# A nanobody against a Paracoccaceae toxin

The target was a toxin from Paracoccaceae, possibly a single domain of the full protein. The binding site spanned several strands, neighbouring loops and a helix near the C-terminus. All structures and binding outcomes here were predicted by modelling, and none was measured.

Target sequence: MTKTIKWNAEKEKQLEEDTTRSHVSFPDCVIAIEEGRVLNNLAHPTRENQRILILNIEDYAYVVPYVLEEDGSWFLKTVFPSRKHTALYLTREKP

Starting nanobody (VHH, 125 residues): QVQLVESGGGSVQAGGSLRLSCAASGRTDSIDVMAWFRQAPGKERENVAVIDWSDGNTYYAESVKGRFTISRDNAKNTVYLQMNSLKPEDTAVYYCAALVIDWDSESPDSDELYWGQGTQVTVSS

This is the structural model for those sequences.
């Protein structure tokens, strides 16, 4: 059983039209999640149900703030690239 | 508004151990993730280990797995790197880093990444 992942349709259209971002879409986020390309999944220290996913998409870190809803679904609020999260997670030495 | 001070570096023979400390001050209640990086002469700075501040999950570079352990002491706002079975290729300046997430922003540049001054580790054969 896969988890239910949701988002706002108007936000999805906004992201598709936004030329200031790397054009990563909510469906791209779903693919990354299902393929296990999750670098981190952080809970807000005091706000229940507010979380951030950090995803590896084409060797770059993307930040996905989301709400964990009462039915267990993940409501994605937005997605944006992050140089600082890329530096934190994707500069590891390889053998 | 977060300050990081590393300590514990030094010289050691191959096979030895060192323990690095990183003391955080300032807005330490805002720290979400802490990490150790290292930079060897002529190489790019690279991540070594990461610890999530709230849940304690840890992540390691492949070259240090099984030899290095990152841990924390929340009461002292301090993160540690225990380095065992040291090799000459571990010689580097080691840096502490702290990430503060802006949970209310949708801007790519709103999060803050803070760095310490670095501490030298030298492993002789």
């Amino acid at each position: 059983m896969t988890k239910t992942i949701k988002w706002n349709a108007e936000k999805e259209k906004q992201l598709e039209e936004d030329t200031t971002r790397s054009h990563v879409s909510f469906p791209d986020c779903v693919i990354a999640i299902e393929e296990g390309r999750v670098l981190n999944n952080l809970a807000h220290p005091t706000r229940e149900n507010q979380r951030i996913l950090i995803l590896n998409i084409e060797d770059y870190a993307y930040v996905v703030p989301y709400v964990l809803e009462e039915d267990g679904s993940w409501f994605l609020k937005t997605v944006f690239p992050s140089r600082k999260h890329t530096a934190l997670y994707l500069t590891r030495e390889k053998p | 508004q977060v300050q990081l001070v590393e300590s514990g570096g030094g010289s050691v023979q191959a096979g030895g151990s060192l323990r690095l400390s990183c003391a955080a001050s300032g807005r330490t209640d805002s720290i979400d993730v802490m990490a150790w990086f290292r930079q060897a002469p002529g190489k790019e700075r690279e991540n070594v280990a990461v610890i999530d501040w709230s849940d304690g999950n840890t992540y390691y570079a492949e070259s240090v797995k099984g030899r290095f352990t990152i841990s924390r002491d929340n009461a002292k706002n301090t993160v540690y790197l225990q380095m065992n079975s040291l090799k000459p290729e571990d010689t580097a300046v080691y840096y502490c880093a702290a990430l503060v997430i802006d949970w209310d922003s949708e801007s790519p540049d709103s999060d803050e990444l803070y760095w310490g001054q670095g501490t030298q580790v030298t492993v002789s054969s």

Numbering runs sequentially along each chain and follows no antibody scheme. All substitutions were in the binder, and each round was compared with the baseline, the best design up to that point.

## CDR3 and CDR2 against the target's strands and loops

Round 1 made W103V/L113K, both in CDR3, and the predicted grip on the target loosened sharply. W103 had packed against the target's L42, A43, H44, P45, Q50, R51 and I52, with a backbone hydrogen bond to Q50, while L113 lay against the target's K84. The variant had no reliable pose. Valine probably could not fill the tryptophan's space, and lysine may have repelled K84.

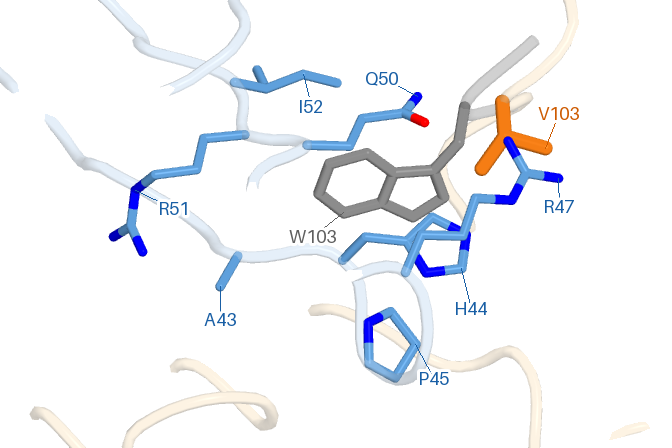
W103V laid onto the earlier design's pose near the target's H44, P45 and I52, with the old side chain gray, the new one orange and target residues blue. Each close-up shows one of several predicted models, with close polar atoms joined by dashes; the discussion ignores those that don't recur across predictions.

In round 2, D52E/P108Y lowered predicted affinity. In CDR2, E52 kept the aspartate's hydrogen bond to the target's N40 and its packing on L42. In CDR3, proline had rested on the target's F80, whereas tyrosine only grazed F80 and P81. The framework residues R38 and E46 also lost contact with the target's E93.

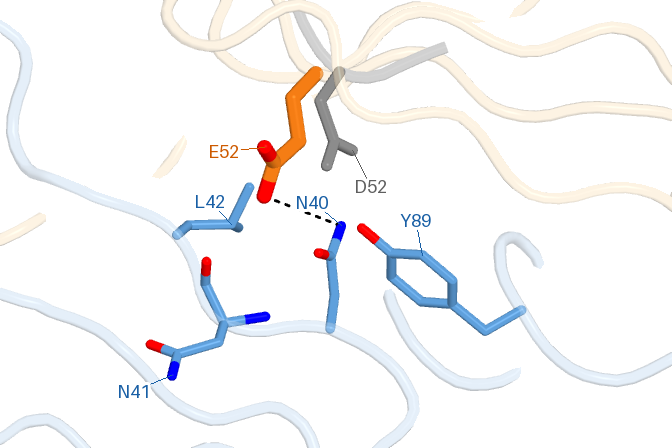
D52E beside the target's N40, L42 and Y89.

Round 3 paired S107L/P108W in CDR3, giving what was predicted to be a worse binder. Leucine only brushed the target's F80, as serine had, and tryptophan packed on it much as proline had. The contacts with the target's E93 were lost again. The extra bulk found no new partner, and losing proline may have made the loop less rigid.

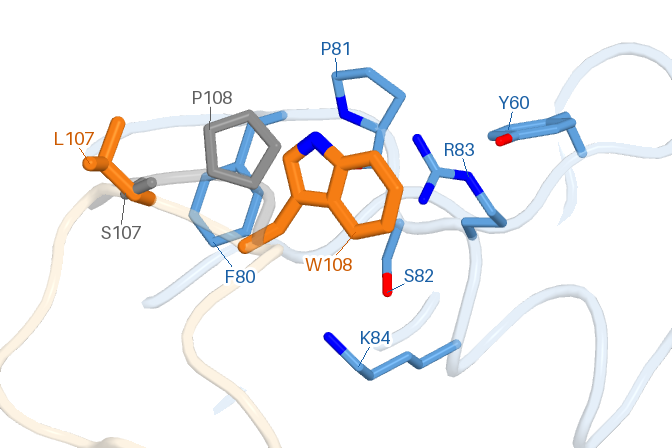
S107L/P108W near the target's F80, P81 and K84.

With Y59H/W103R in place, the round 4 binder fell far below the baseline in the prediction. Y59, in CDR2, had packed on the target's N40 and hydrogen-bonded to it, but the variant could not be placed with confidence. Arginine at 103 would have replaced a broad ring with a positive charge near the target's R51, a plausible cause.

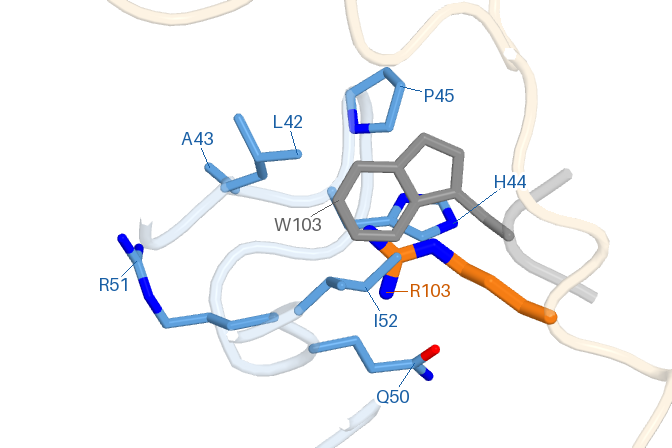
W103R among the target's L42, H44, P45, R51 and I52.

The modelled grip neither tightened nor loosened in round 5 with Y59R/S105G. R59 gave up the hydrogen bond to the target's N40 and only skimmed L39, N40 and Y89. Position 105, in CDR3, stayed at the edge of the target's F80. The contacts with the target's E93 disappeared too, so neither they nor the tyrosine seemed essential.

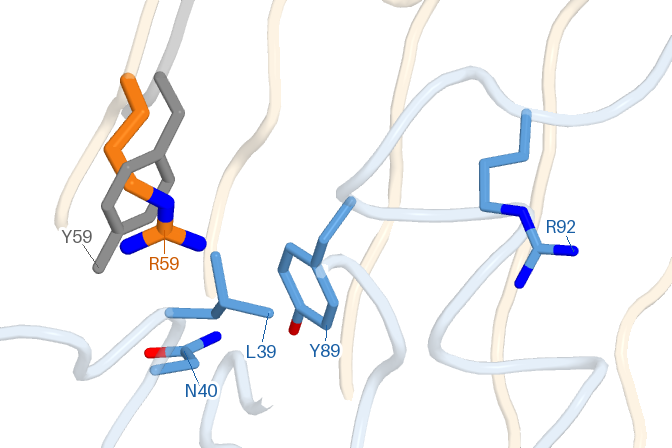
Y59R near the target's L39, N40 and Y89.

In round 6, W103Y/D104S greatly lowered predicted affinity. The pair replaced the CDR3 tryptophan with a smaller ring and removed the acid that had formed a salt bridge with the target's R47. No dependable pose emerged. Aromatic character alone may have been too little at 103, although the missing charge could also have been responsible.

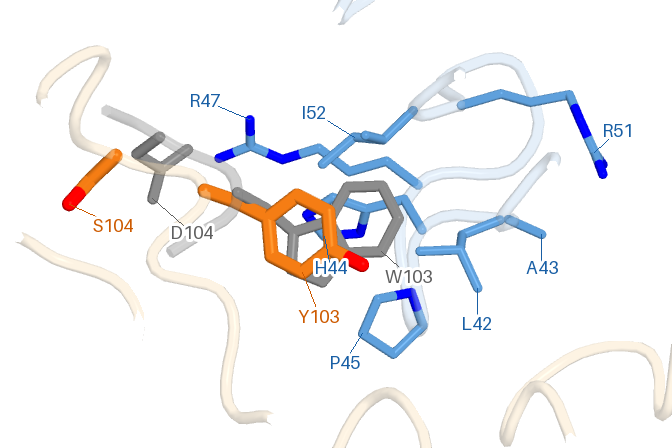
W103Y/D104S near the target's P45, R47 and I52.

## The target's helix and the rim of the site

Round 7 introduced V50T/D111N, a much worse binder by prediction. V50, in CDR2, had lightly touched the target's helical residues L88 and Y89. D111, in CDR3, had made a backbone hydrogen bond to the target's K84 and another hydrogen bond to H85. Both substitutions kept side-chain shape while changing polarity or charge, yet the model found no convincing complex.

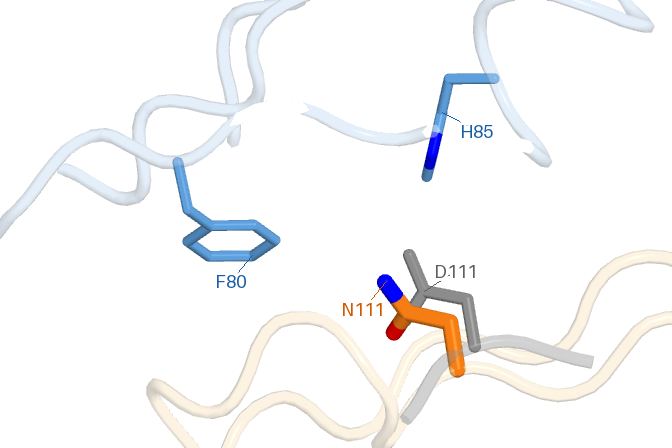
D111N beside the target's F80 and H85.

Carrying D52A/S105T, the round 8 binder was predicted to underperform the baseline. Alanine lost the hydrogen bond to the target's N40 and most of the contact with L42, while T105 remained marginal to the target's F80. The framework also lost R38's salt bridge to the target's E93 and one of N47's hydrogen bonds to T91. Alanine was probably too small and nonpolar to stand in for aspartate.

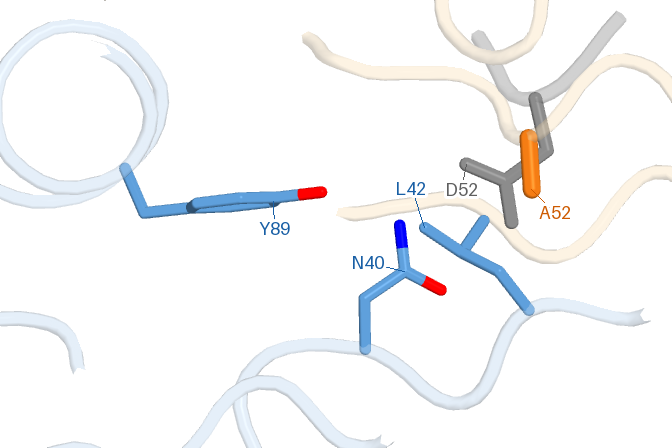
D52A facing the target's N40, L42 and Y89.

Round 9 tested S54R/E112K, and the predicted grip held steady. In CDR2, serine had just reached the target's A43, and the longer arginine packed on P45. In CDR3, K112 lost the glutamate's faint contact with the target's K84, and binder N47 lost a backbone hydrogen bond to the target's T91. A small gain may have been offset by these losses.

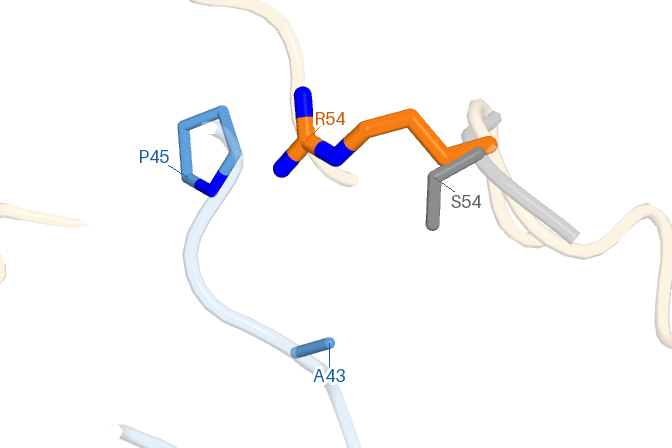
S54R beside the target's A43 and P45.

In round 10, S107E/D111N reduced predicted affinity. E107 barely met the target's F80, and N111 kept both hydrogen bonds to the target's K84 and H85. The E93 contacts on the target were lost, but that had also happened in a neutral round, so the contacts left the decline unexplained. Because N111 allowed a pose here, V50T became the stronger suspect in round 7.

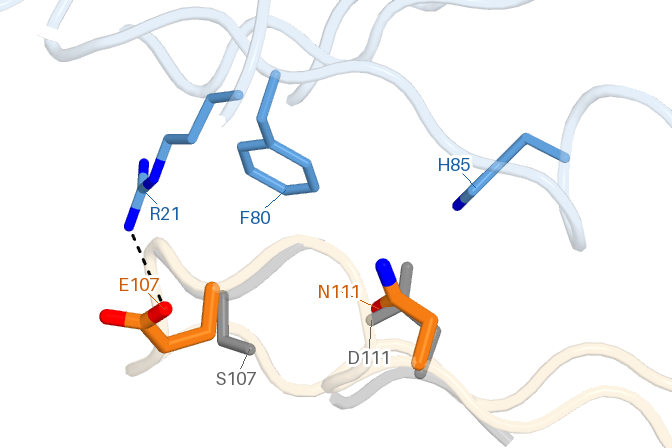
S107E/D111N near the target's R21, F80 and H85.

Round 11 combined D32N/D52Y, which the model rated a far worse binder. D32, in CDR1, had made only glancing contact with the target's P45, while D52 had sat against the target's N40 and L42. No trustworthy pose was found. Tyrosine may have been too bulky there, and every replacement of D52, shorter or longer, had come with a decline.

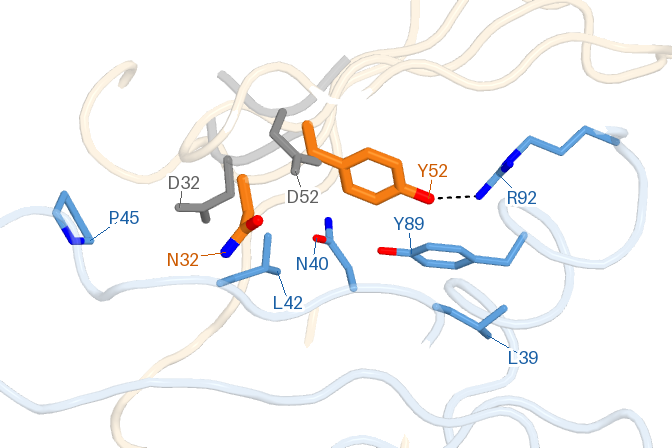
D32N/D52Y near the target's N40, L42 and P45.

With E106D/P108Y in place, the round 12 binder matched the baseline in the prediction. E106, in CDR3, had formed a salt bridge with the target's K11, made a backbone hydrogen bond to R21 and packed on T78. The shorter aspartate only grazed R21 and T78, and Y108 hardly touched the target's F80. The salt bridge thus looked dispensable, and the tolerance of P108Y pointed toward D52E as the problem in round 2.

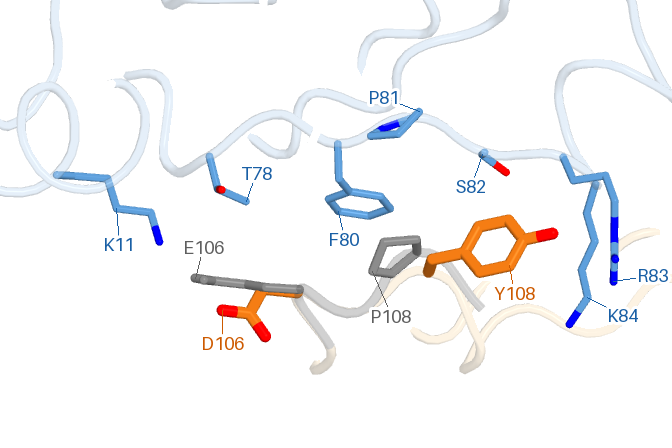
E106D/P108Y near the target's K11, T78 and F80.

S54I/E112K left the computed grip about the same in round 13. Isoleucine packed on the target's P45 as arginine had, suggesting that this contact depended on reach more than charge. K112 stayed in faint contact with the target's K84, and the framework lost its contacts with the target's E93.

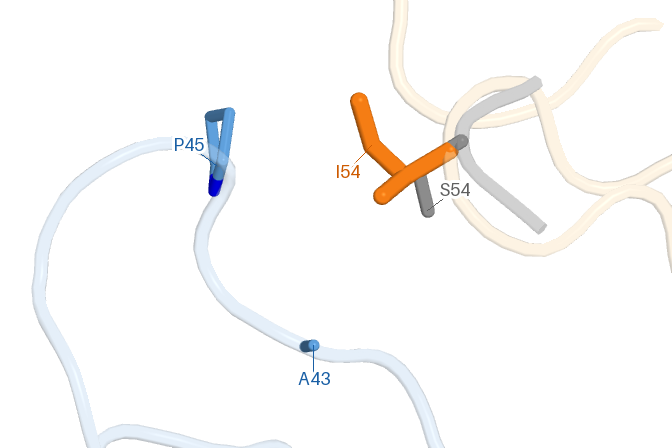
S54I beside the target's A43 and P45.

In round 14, V50E/I101Q cut predicted affinity steeply. I101, in CDR3, had packed on the target's H85, and V50 had bordered the target's L88 and Y89. The variant had no credible pose. Both substitutions put polar groups where nonpolar ones had faced the helix, which probably carried a cost in shedding water.

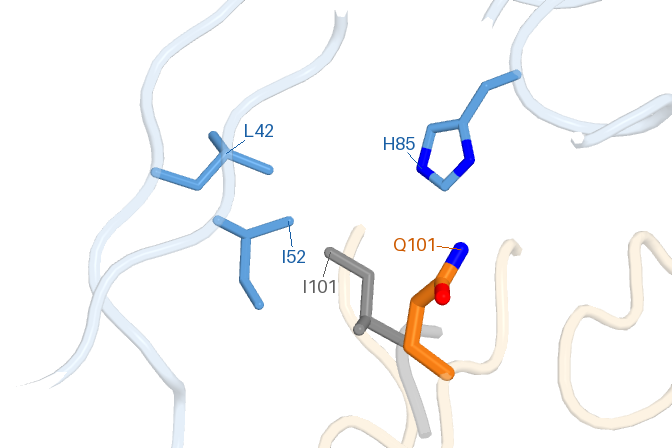
I101Q near the target's L42, I52 and H85.

## The strand face and its neighbouring contacts

Round 15 made S54R/E106L, predicted to be a better binder. R54 again packed on the target's P45. L106 traded the glutamate's contacts with the target's K11, R21 and T78 for packing on I52 and P65, two nonpolar strand residues well suited to leucine. That apparently outweighed lost polar contacts from binder R38, N47 and D109 to the target's E93, T91 and K84, respectively. S54R had been in a neutral pair, so E106L was the likelier contributor, though it was never tested alone. Both substitutions entered the baseline.

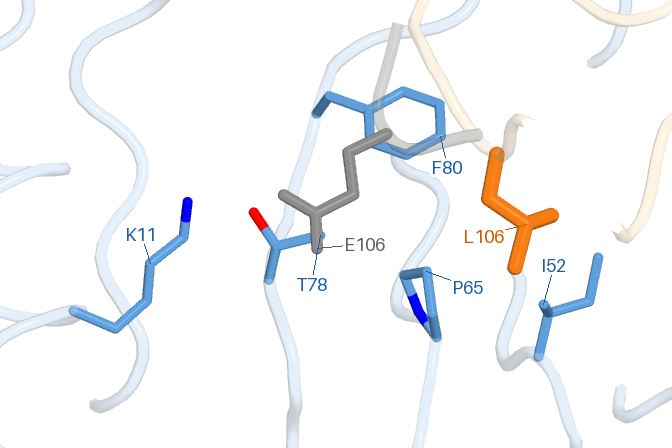
E106L among the target's K11, I52, P65, T78 and F80.

With V33H/D109N added in round 16, the binder was predicted to trail the new baseline by a wide margin. In CDR1, histidine kept valine's packing on the target's L42 and L88 and added packing and a hydrogen bond to Y89. In CDR3, N109 lost a weak contact with the target's K84. Binder L99 gained contact with K84, while D52 came off the target's L42. A larger, polar ring between two leucines may have cost more than its new bond returned, and removing an acid near K84 may also have hurt.

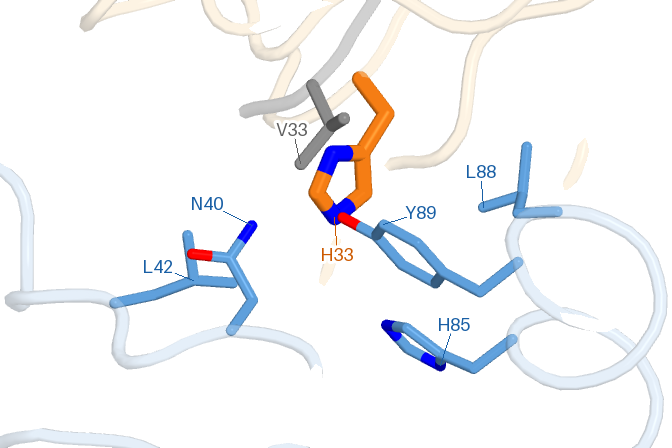
V33H among the target's L42, L88 and Y89.

Round 17 tried W103V/P108I, and the predicted grip weakened drastically. In the baseline, W103 still covered the target's L42 to P45, R51 and I52, and P108 lay on the target's F80. The variant could not be placed reliably. Every replacement of W103 had ended this way, whatever accompanied it, which strongly suggested that the tryptophan anchored the complex.

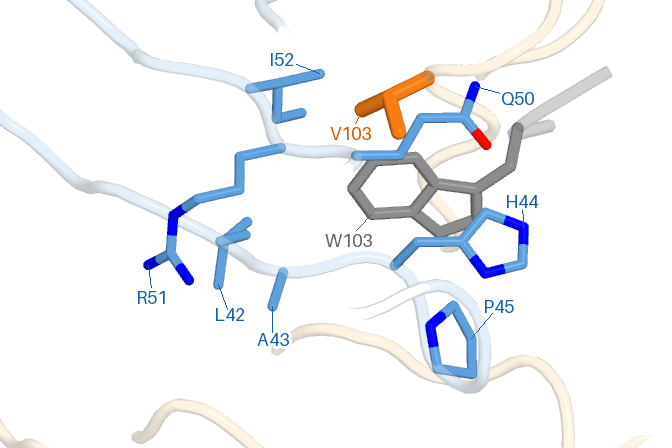
W103V laid onto the earlier design's pose near the target's L42, P45 and I52.

In round 18, D55E/Y59I, both in CDR2, raised predicted affinity. D55 had had no consistent partner, but glutamate, one carbon longer, formed a salt bridge with the target's R51. I59 dropped the tyrosine's hydrogen bond to the target's N40 and only brushed L39 and N40. The salt bridge was the more evident explanation, though neither substitution was isolated. Both were carried forward.

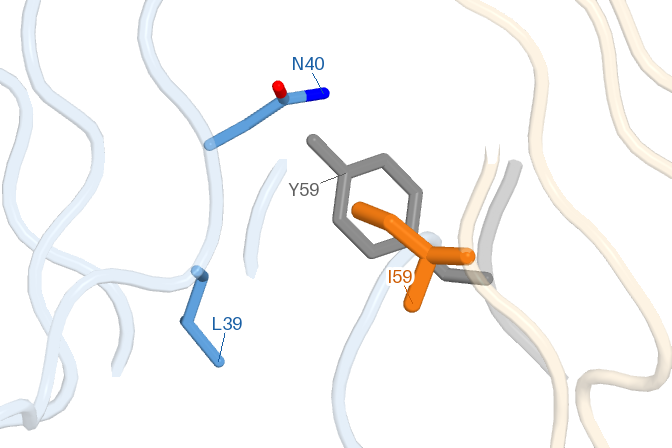
Y59I beside the target's L39 and N40.

Round 19 added A35T/S107I, giving a worse binder in the prediction. In CDR1, threonine packed on the target's L88, which alanine had scarcely reached. I107 remained peripheral to the target's F80, and binder D109 regained its backbone hydrogen bond to the target's K84. These gains did not explain the decline, but every larger residue tried at 107 had been part of a poorer variant.

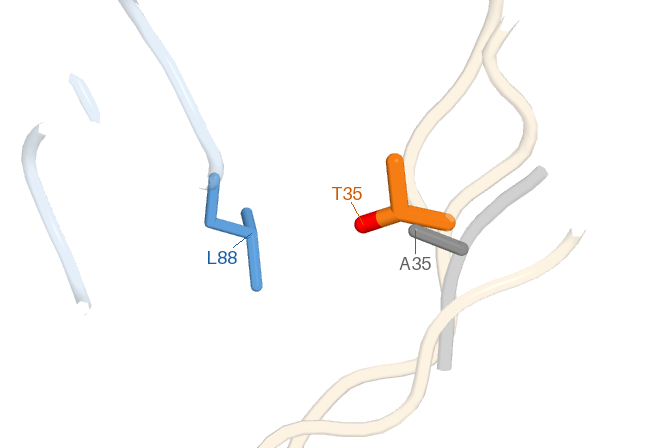
A35T beside the target's L88.

## The whole interface

The best design came from round 18 and carried S54R/D55E/Y59I/E106L. It had a confidently modelled interface and was predicted to bind far better than the starting nanobody.

Final sequence: QVQLVESGGGSVQAGGSLRLSCAASGRTDSIDVMAWFRQAPGKERENVAVIDWREGNTIYAESVKGRFTISRDNAKNTVYLQMNSLKPEDTAVYYCAALVIDWDSLSPDSDELYWGQGTQVTVSS

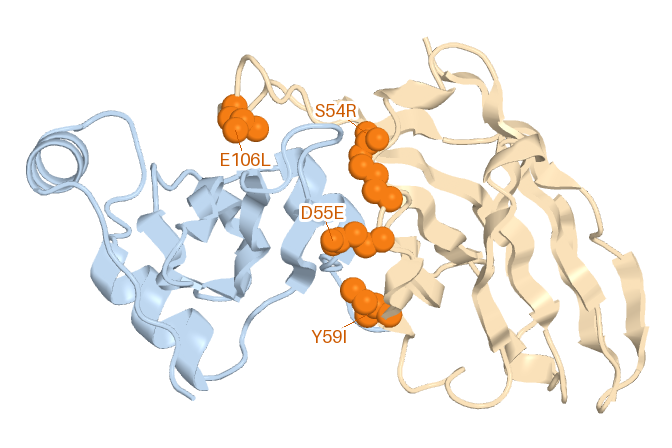
The final complex, with the target pale blue, the binder pale orange and the side chains that differ from the start as orange spheres.

The predictions favored a nonpolar core built around tryptophan at binder position 103, spread across the target's L42 to P45, R51 and I52. Leucine at 106 extended it onto the target's I52, P65 and F80. Binder V33, F37, L99 and I101 together covered the target's L42, H85 and L88, with nonpolar V50 alongside.

Around that core, the predictions favored a short acid at 52 for the target's N40 and a longer acid at 55 for R51. Binder E44, D109 and E112 formed salt bridges with the target's R92, R83 and K84, respectively, and D111 hydrogen-bonded to K84 and H85. Position 54 reached the target's P45 with either arginine or isoleucine, and position 59 did not need tyrosine. The bridges to the target's K11 and E93 appeared expendable.

Since substitutions always came in pairs, the cautions were inferences. The predictions argued against replacing binder W103 or D52, putting polar side chains at 33, 50 or 101, and enlarging S107.